A nanobody against lysine-specific demethylase 4B

The surface this nanobody covers on lysine-specific demethylase 4B, from Neoptera, consists mostly of beta strands rich in nonpolar and aromatic side chains, with loop and helix residues alongside. All structures and outcomes here are computed, so they are forecasts of binding and not measurements.

The target, possibly a single domain of the protein: MWKTTFAWHTEDMDLYSINYLHFGAPKTWYAIPPEHGRRLERLANGFFPTNYQSCQSFLRHKMSLISPQILRQYSIPCNKITQEAGEIMITFPYGYHAGFNHGFNCAESTNFATPRWVEYGKRATQCTCSKDMVKISMDTFVKRFQPDRYELWLRGEDIGPHPEDPRQTAAPMPSKMDLL

The starting nanobody: QVQLQESGGGLVQAGGSLRLSCAASGGTFDLILMAWFRQAPGKAREFAAGIFVIIGITDYEDSVKGRFTISRDNAKNTMYLQMNSLKPEDTAVYYCAAAPPEPRLTLRNPSEYAYWGKGTQVTVSS

Modelled complex:
């Protein structure tokens, strides 16, 4: 069972992902709408308090299994989709997903960006307990796709809500890694 | 708005070649699926060739496989269909189609394409 599962996560930098199933057994996906991602995080923090104390972004370790039954118990919307061979699955920015393979298969995947993603990438959280975490420089993306906000962002004055969490009212000031 | 414009159609003798182009404009950065469909007189529109833009996976209808090649030039936002060894049965209006990200997609289903060009005529004489 565990050999065929993938744990709850969003993509690095909250990017899109595309997954093509070349051949073999189907892959079942569980996906939480991005607007409910904070609810999953709060639930996970409560179920795994030691992990949360060690790293506030511990879900990025991709080791946390939470059953769909538990999600239903806590009223967190969760979509189930089964991908057959020859089909593409796309996960959206800040879309938590998990799932399993029904057996042996061959799939190919990668991350990608669109202009819509840039606001998510500006606000993506990172694991603080690992030196090997992925960080993408946001400077070129913000300058190219949000030119009217670029100077505000550089000064830490980029006011506006997170696309999926209206309680976040501003984009974080860029880090050194954002400006490389 | 995304707009698709086909070009490169025309009259060609059997055994000849044509290259179709589909230029995309207006919000094209999130197009992840592109394809050519064709419609012969009195027939339904059918899939000819398609490409998943990001991962470069292509698919071809059986009757064109080995003769047609789909490709894309990301710098020009242009998709191409190189058509070799053309047959009279290839005579049709060729339509360019494109789709933005959706949770689940397949190449061959015309209902999954949000944007369509006006078509370009290809006529293959015997």

Residues are numbered sequentially along each chain, not by an antibody scheme. Every change is in the binder, and each variant is built from and compared with the template, meaning the best design so far.

Problem. Binder E102 in CDR3 grazes target I90 and F92, while its neighbor R104 rests on target M89. Rate E102S with R104K: helps, hurts, or neutral?

Solution. The pair is predicted to help, and this variant becomes the template. S102 makes the same faint contacts as the glutamate. K104 keeps M89 and also lies against target E87, forming a salt bridge. That charge pairing is a plausible source of the gain, though the two changes are not tested separately.

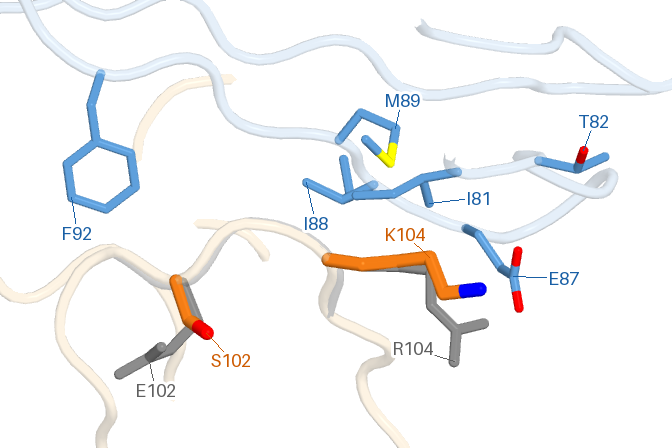
R104K and E102S near target E87, M89 and F92, with old side chains in gray, new ones in orange and target residues in blue. The close-ups each come from a single predicted structure, whose polar contacts are dashed; the text goes by what most predictions agree on, which may be fewer bonds.

Problem. Binder F52 in CDR2 sets its ring against target Y20 and I88. Does F52N hurt binding?

Solution. No, the model says it helps, and N52 is carried forward. The asparagine only brushes target I18 and I88. The bulky ring may have crowded this spot, but the contacts alone do not explain the gain.

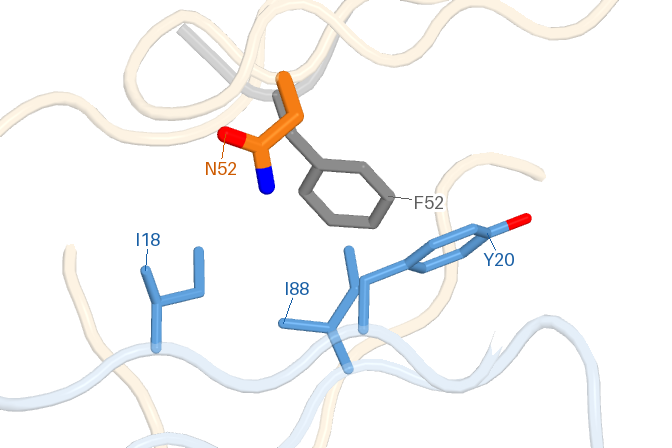
F52N beside target I18, Y20 and I88.

Problem. Binder P101 in CDR3 nestles among target Y16, I90, F92 and F112. Claim: the P101N variant and the template bind about equally. True or false?

Solution. False; the variant is predicted to bind far worse, and proline stays. The model finds no reliable placement for the binder, so there are no new contacts to read. A polar amide is probably a poor match for this cluster of oily and aromatic side chains, where it would shed water with little in return.

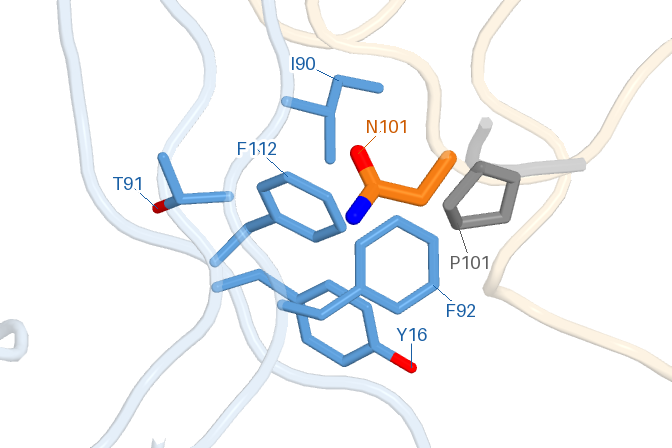
P101N, laid onto the earlier design's pose, among target Y16, I90, F92 and F112.

Problem. Binder L33 in CDR1 makes only glancing contact with target I88. Would L33V be a step backward?

Solution. Yes, predicted binding worsens, so leucine is kept. V33 still skims I88, and binder L107 now leans on that residue too. These contacts do not account for the loss. One possibility is that the longer leucine supports the neighboring binder loops.

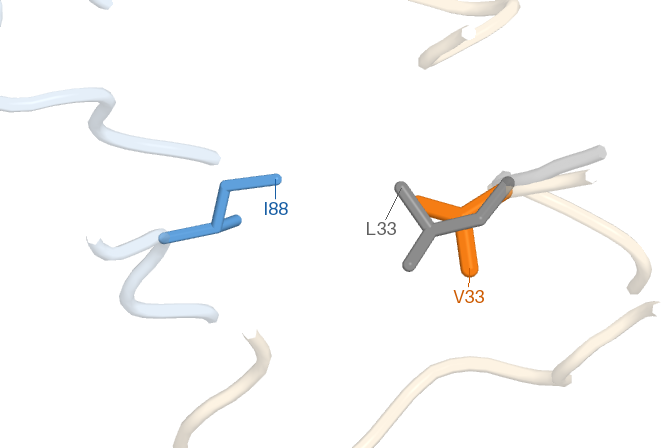
L33V next to target I88.

Problem. Binder I54 in CDR2 lies against target I18 and F112, and binder T106 in CDR3 against target E87. Rate I54A with T106L: helps, hurts, or neutral?

Solution. The pair hurts badly in the prediction and is dropped. A54 keeps F112 but loses I18, while L106 stays on E87. Nearby, binder I32 picks up I18, and binder I55 trades target Y20 for I18 and E108. Alanine may leave a nonpolar gap, and leucine may suit an acidic neighbor less well than threonine does. Either change could be responsible.

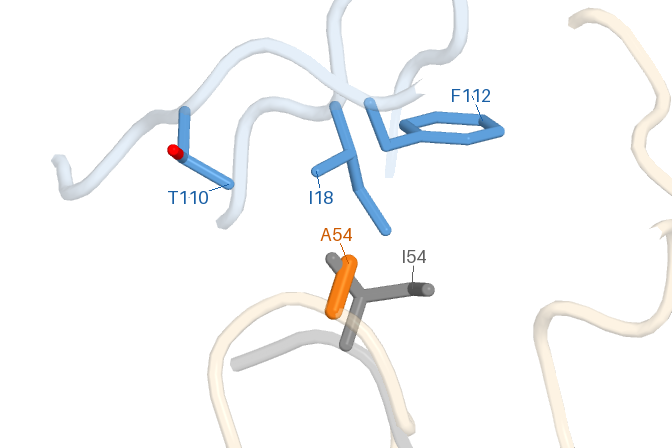
I54A with target I18, T110 and F112.

Problem. Binder L33 sits at the edge of target I88, and binder P101 is surrounded by target Y16, I90, F92 and F112. Does L33V combined with P101T hurt binding?

Solution. Yes, it is expected to hurt severely, and the template stands. No dependable complex emerges. L33V alone causes a smaller loss, which suggests that threonine adds to the damage, perhaps by bringing a hydroxyl into the nonpolar cluster. P101T is not tested by itself.

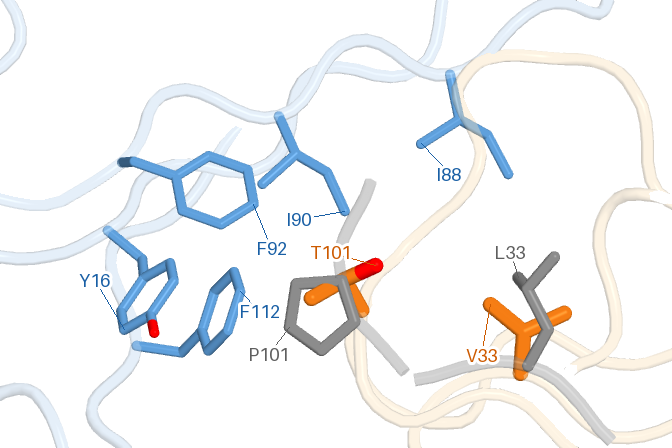
P101T and L33V, laid onto the earlier design's pose, with target Y16, I88, I90, F92 and F112.

Problem. Binder F29 in CDR1 covers target P115, R144 and F145. Claim: the F29D variant and the template bind about equally. True or false?

Solution. True, the computed binding is about equal, and the template keeps F29. D29 holds on to P115 alone and forms no salt bridge with R144. Since an aromatic ring can give way to a small acid without clear cost, its contacts with R144 and F145 probably contribute little.

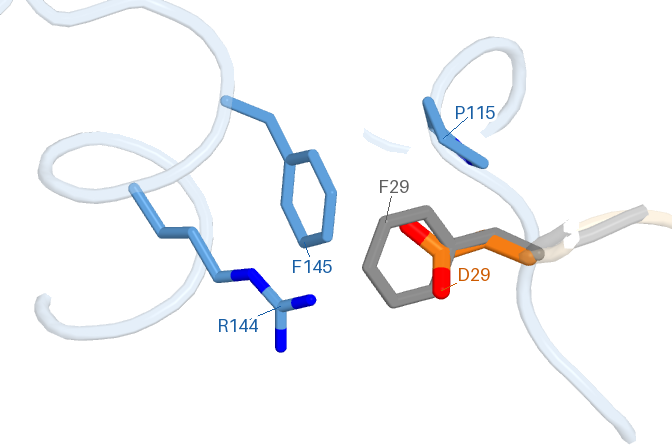
F29D near target P115, R144 and F145.

Problem. Binder I57 in CDR2 touches target Y20 and H22. Binder L105 in CDR3 makes a backbone-to-backbone hydrogen bond with target I88. Would I57V with L105F be a step backward?

Solution. Yes, modelled binding worsens, and neither change is kept. V57 retains Y20 but no longer reaches H22. F105 preserves the backbone bond without adding close packing, and binder I32 loses target I90. The shorter valine, the stiff ring or both may loosen the fit.

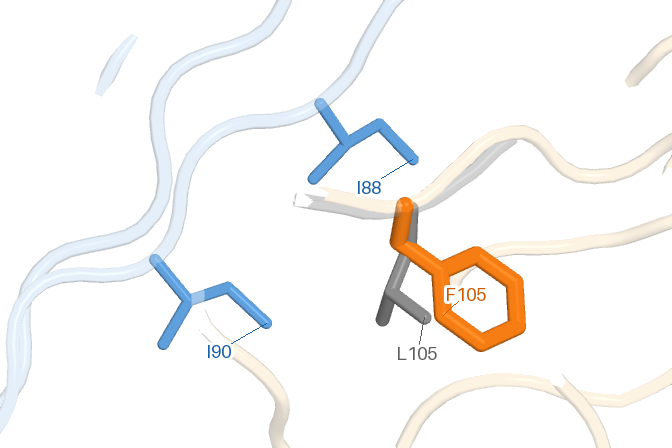
L105F beside target I88 and I90.

Problem. The ring of binder F29 lies across target P115, R144 and F145. Rate F29H: helps, hurts, or neutral?

Solution. It is neutral in the prediction, so the template is unchanged. H29 keeps only P115, and binder D30 comes away from target T114. As with aspartate, the lost contacts cost nothing obvious, suggesting that this part of the interface is tolerant.

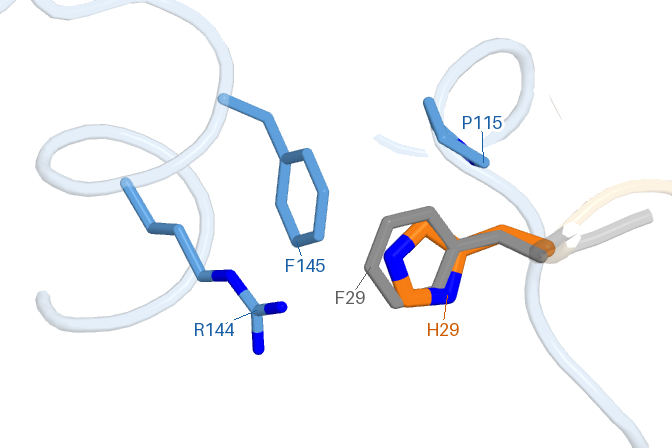
F29H near target P115, R144 and F145.

Problem. Binder I55 in CDR2 leans on target Y20, and binder T106 on target E87. Does I55T with T106W hurt binding?

Solution. Yes, predicted binding falls sharply, and the variant is set aside. T55 leaves Y20 and only grazes target I18 and T110. W106 gives up E87 for a faint touch on target G86, and binder F29 loses target R144. Threonine may be too short to fill the space at 55, and tryptophan too bulky to settle at 106, but their effects cannot be separated.

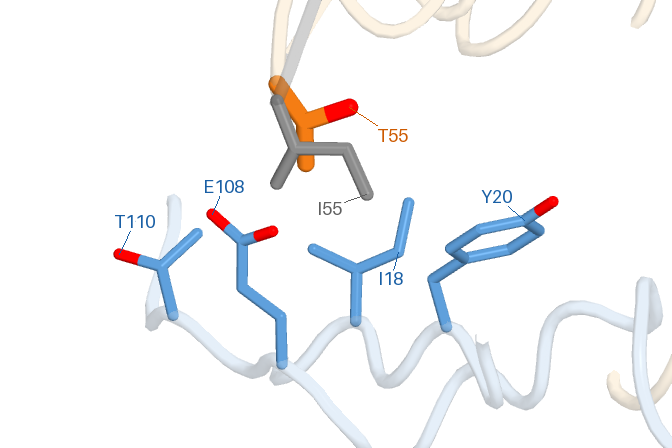
I55T with target I18, Y20, E108 and T110.

Problem. Binder L33 just reaches target I88. Claim: the L33A variant and the template bind about equally. True or false?

Solution. False; the variant is expected to bind worse, and L33 stays. A33 has no lasting contact with the target. Binder N52 and L105 close in on I88 and binder I55 gains target I18, while binder P101 loses target I90. Valine and alanine both fall short here, which fits the idea that leucine's bulk helps hold the surrounding loops in position.

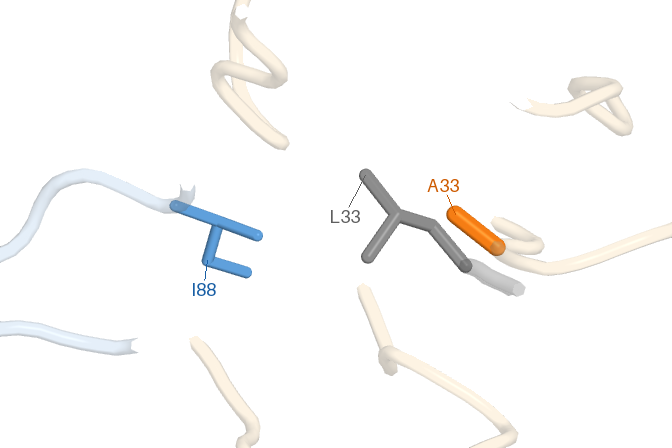
L33A next to target I88.

Problem. Binder F29 contacts target P115, R144 and F145, and binder P101 contacts target Y16, I90, F92 and F112. Would F29I with P101Y be a step backward?

Solution. Yes, a large one by prediction, so the template remains. The model cannot place this binder with confidence. Position 29 tolerates two quite different replacements, making P101Y the likelier cause, though it is not isolated. Tyrosine may simply be too large for the space proline occupies.

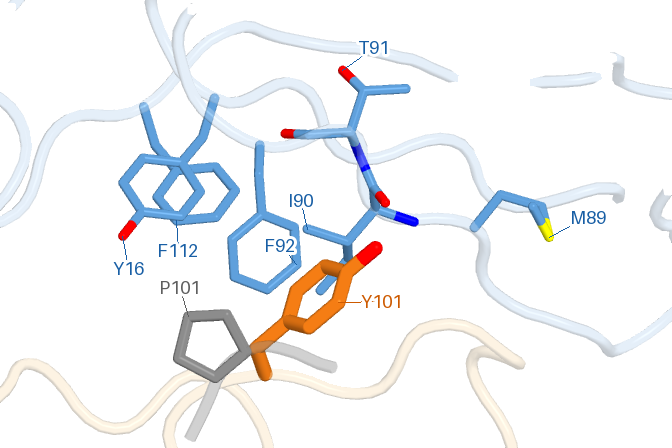
P101Y, laid onto the earlier design's pose, among target Y16, I90, F92 and F112.

Problem. Binder I55 rests on target Y20, and binder L105 is hydrogen-bonded through its backbone to target I88. Rate I55L with L105M: helps, hurts, or neutral?

Solution. The pair helps predicted binding and gives the new template. L55 leaves Y20 and settles against target I18, E108, S109 and T110. M105 keeps the backbone bond and adds packing on target I90, while binder L33 draws closer to I88. Leucine branches farther from the backbone than isoleucine, and methionine is flexible, so each may fit its site better. Neither can be credited alone.

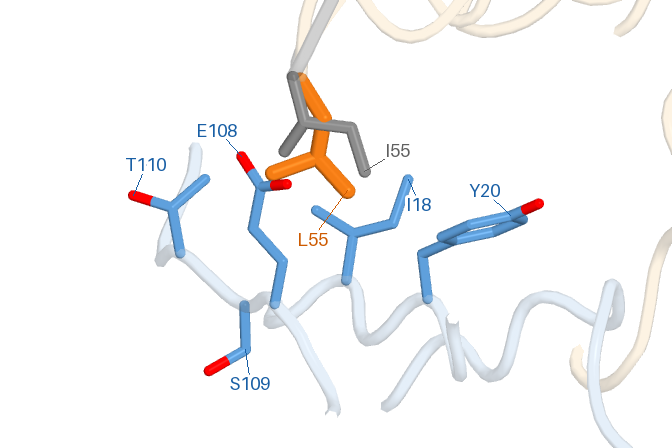
I55L with target I18, Y20, E108, S109 and T110.

Problem. Binder L55 now fills the space by target I18, E108, S109 and T110. Does L55Q hurt binding?

Solution. No, computed binding is essentially unchanged, and leucine is retained. Q55 lies against I18, E108 and T110, making hydrogen bonds to the backbone of I18 and E108 and also to T110. Binder I54 gains contact with T110 as well. These bonds probably repay the cost of burying an amide, so the site appears to accept a polar side chain that can reach its partners.

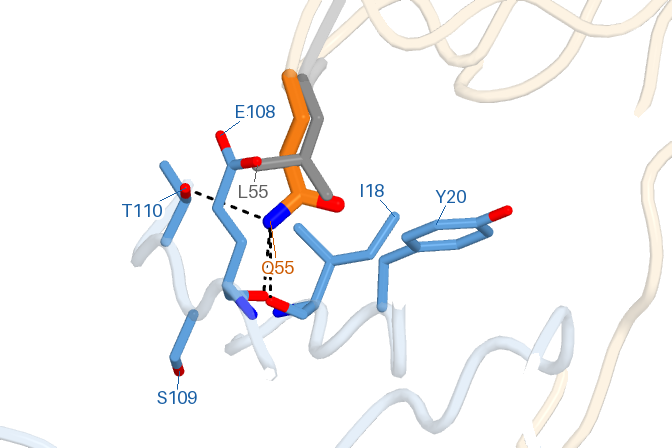
L55Q with target I18, E108, S109 and T110.

Problem. Binder L55 touches target I18, E108, S109 and T110, while binder S102 skims target I90 and F92. Claim: the variant with L55S and S102T binds about as well as the template. True or false?

Solution. False; it is predicted to bind far worse and is discarded. No trustworthy pose is found. Serine may be too short to reproduce either leucine's packing or glutamine's hydrogen bonds, echoing the variant with threonine at 55. The added branch at 102 could also contribute.

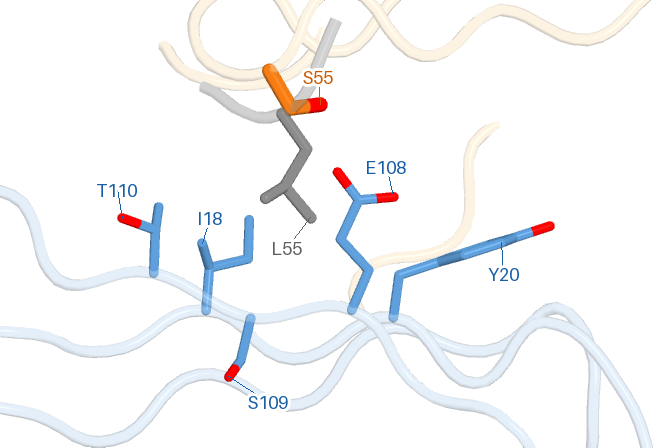
L55S, laid onto the earlier design's pose, with target I18, E108, S109 and T110.

Problem. Binder P101 sits among target Y16, I90, F92 and F112, with binder S102 lightly touching I90 and F92. Would P101I with S102A be a step backward?

Solution. No, in the model it is more like standing still, and the template holds. I101 meets the same residues as proline, and A102 remains marginal. Binder I57 gains target E108, while binder L33 loosens from I88 and binder M105 loses I90. This suggests that position 101 needs a modestly sized nonpolar side chain more than it needs proline's ring.

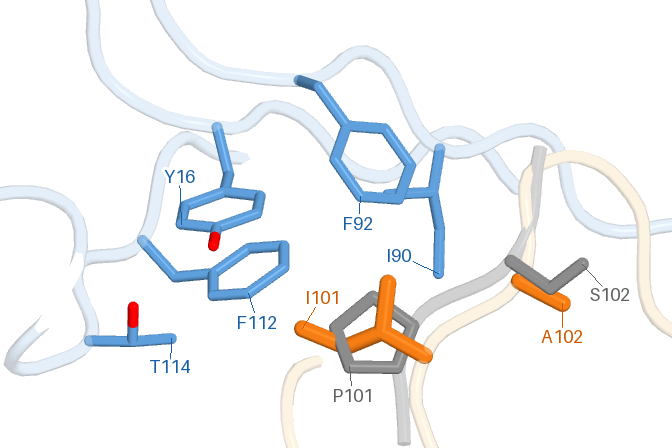
P101I and S102A with target Y16, I90, F92 and F112.

The best design overall carries F52N, I55L, E102S, R104K and L105M. It is predicted to bind far better than the starting nanobody, and its modelled interface is confident.

Its sequence: QVQLQESGGGLVQAGGSLRLSCAASGGTFDLILMAWFRQAPGKAREFAAGINVILGITDYEDSVKGRFTISRDNAKNTMYLQMNSLKPEDTAVYYCAAAPPSPKMTLRNPSEYAYWGKGTQVTVSS

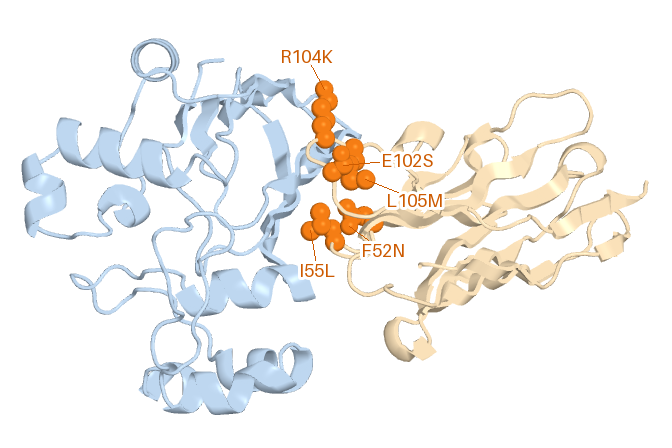
The final complex, with the target in pale blue, the binder in pale orange and side chains that differ from the start as orange spheres.

The predictions favor a binder that covers the target's nonpolar strands and bonds along one of them. In CDR3, position 101 suits proline or isoleucine against target Y16, I90, F92 and F112, while variants with asparagine, threonine or tyrosine there lose a reliable pose. Binder P103 and M105 make backbone hydrogen bonds with target I90 and I88, and methionine adds packing on I90. Lysine at 104 pairs with target E87 and also bonds to the backbone of target T82.

In CDR2, the predictions favor asparagine over phenylalanine at 52, and a side chain with reach at 55, either leucine or glutamine, facing target I18, E108 and T110. In CDR1, binder I32 covers target I90 and F112, and leucine at 33 does better than smaller residues despite its modest contact. Position 29 is forgiving. The modelled results also argue for avoiding shorter side chains at 54, 55 and 57, phenylalanine at 105, and leucine or tryptophan in place of T106, although each of those warnings rests on paired changes.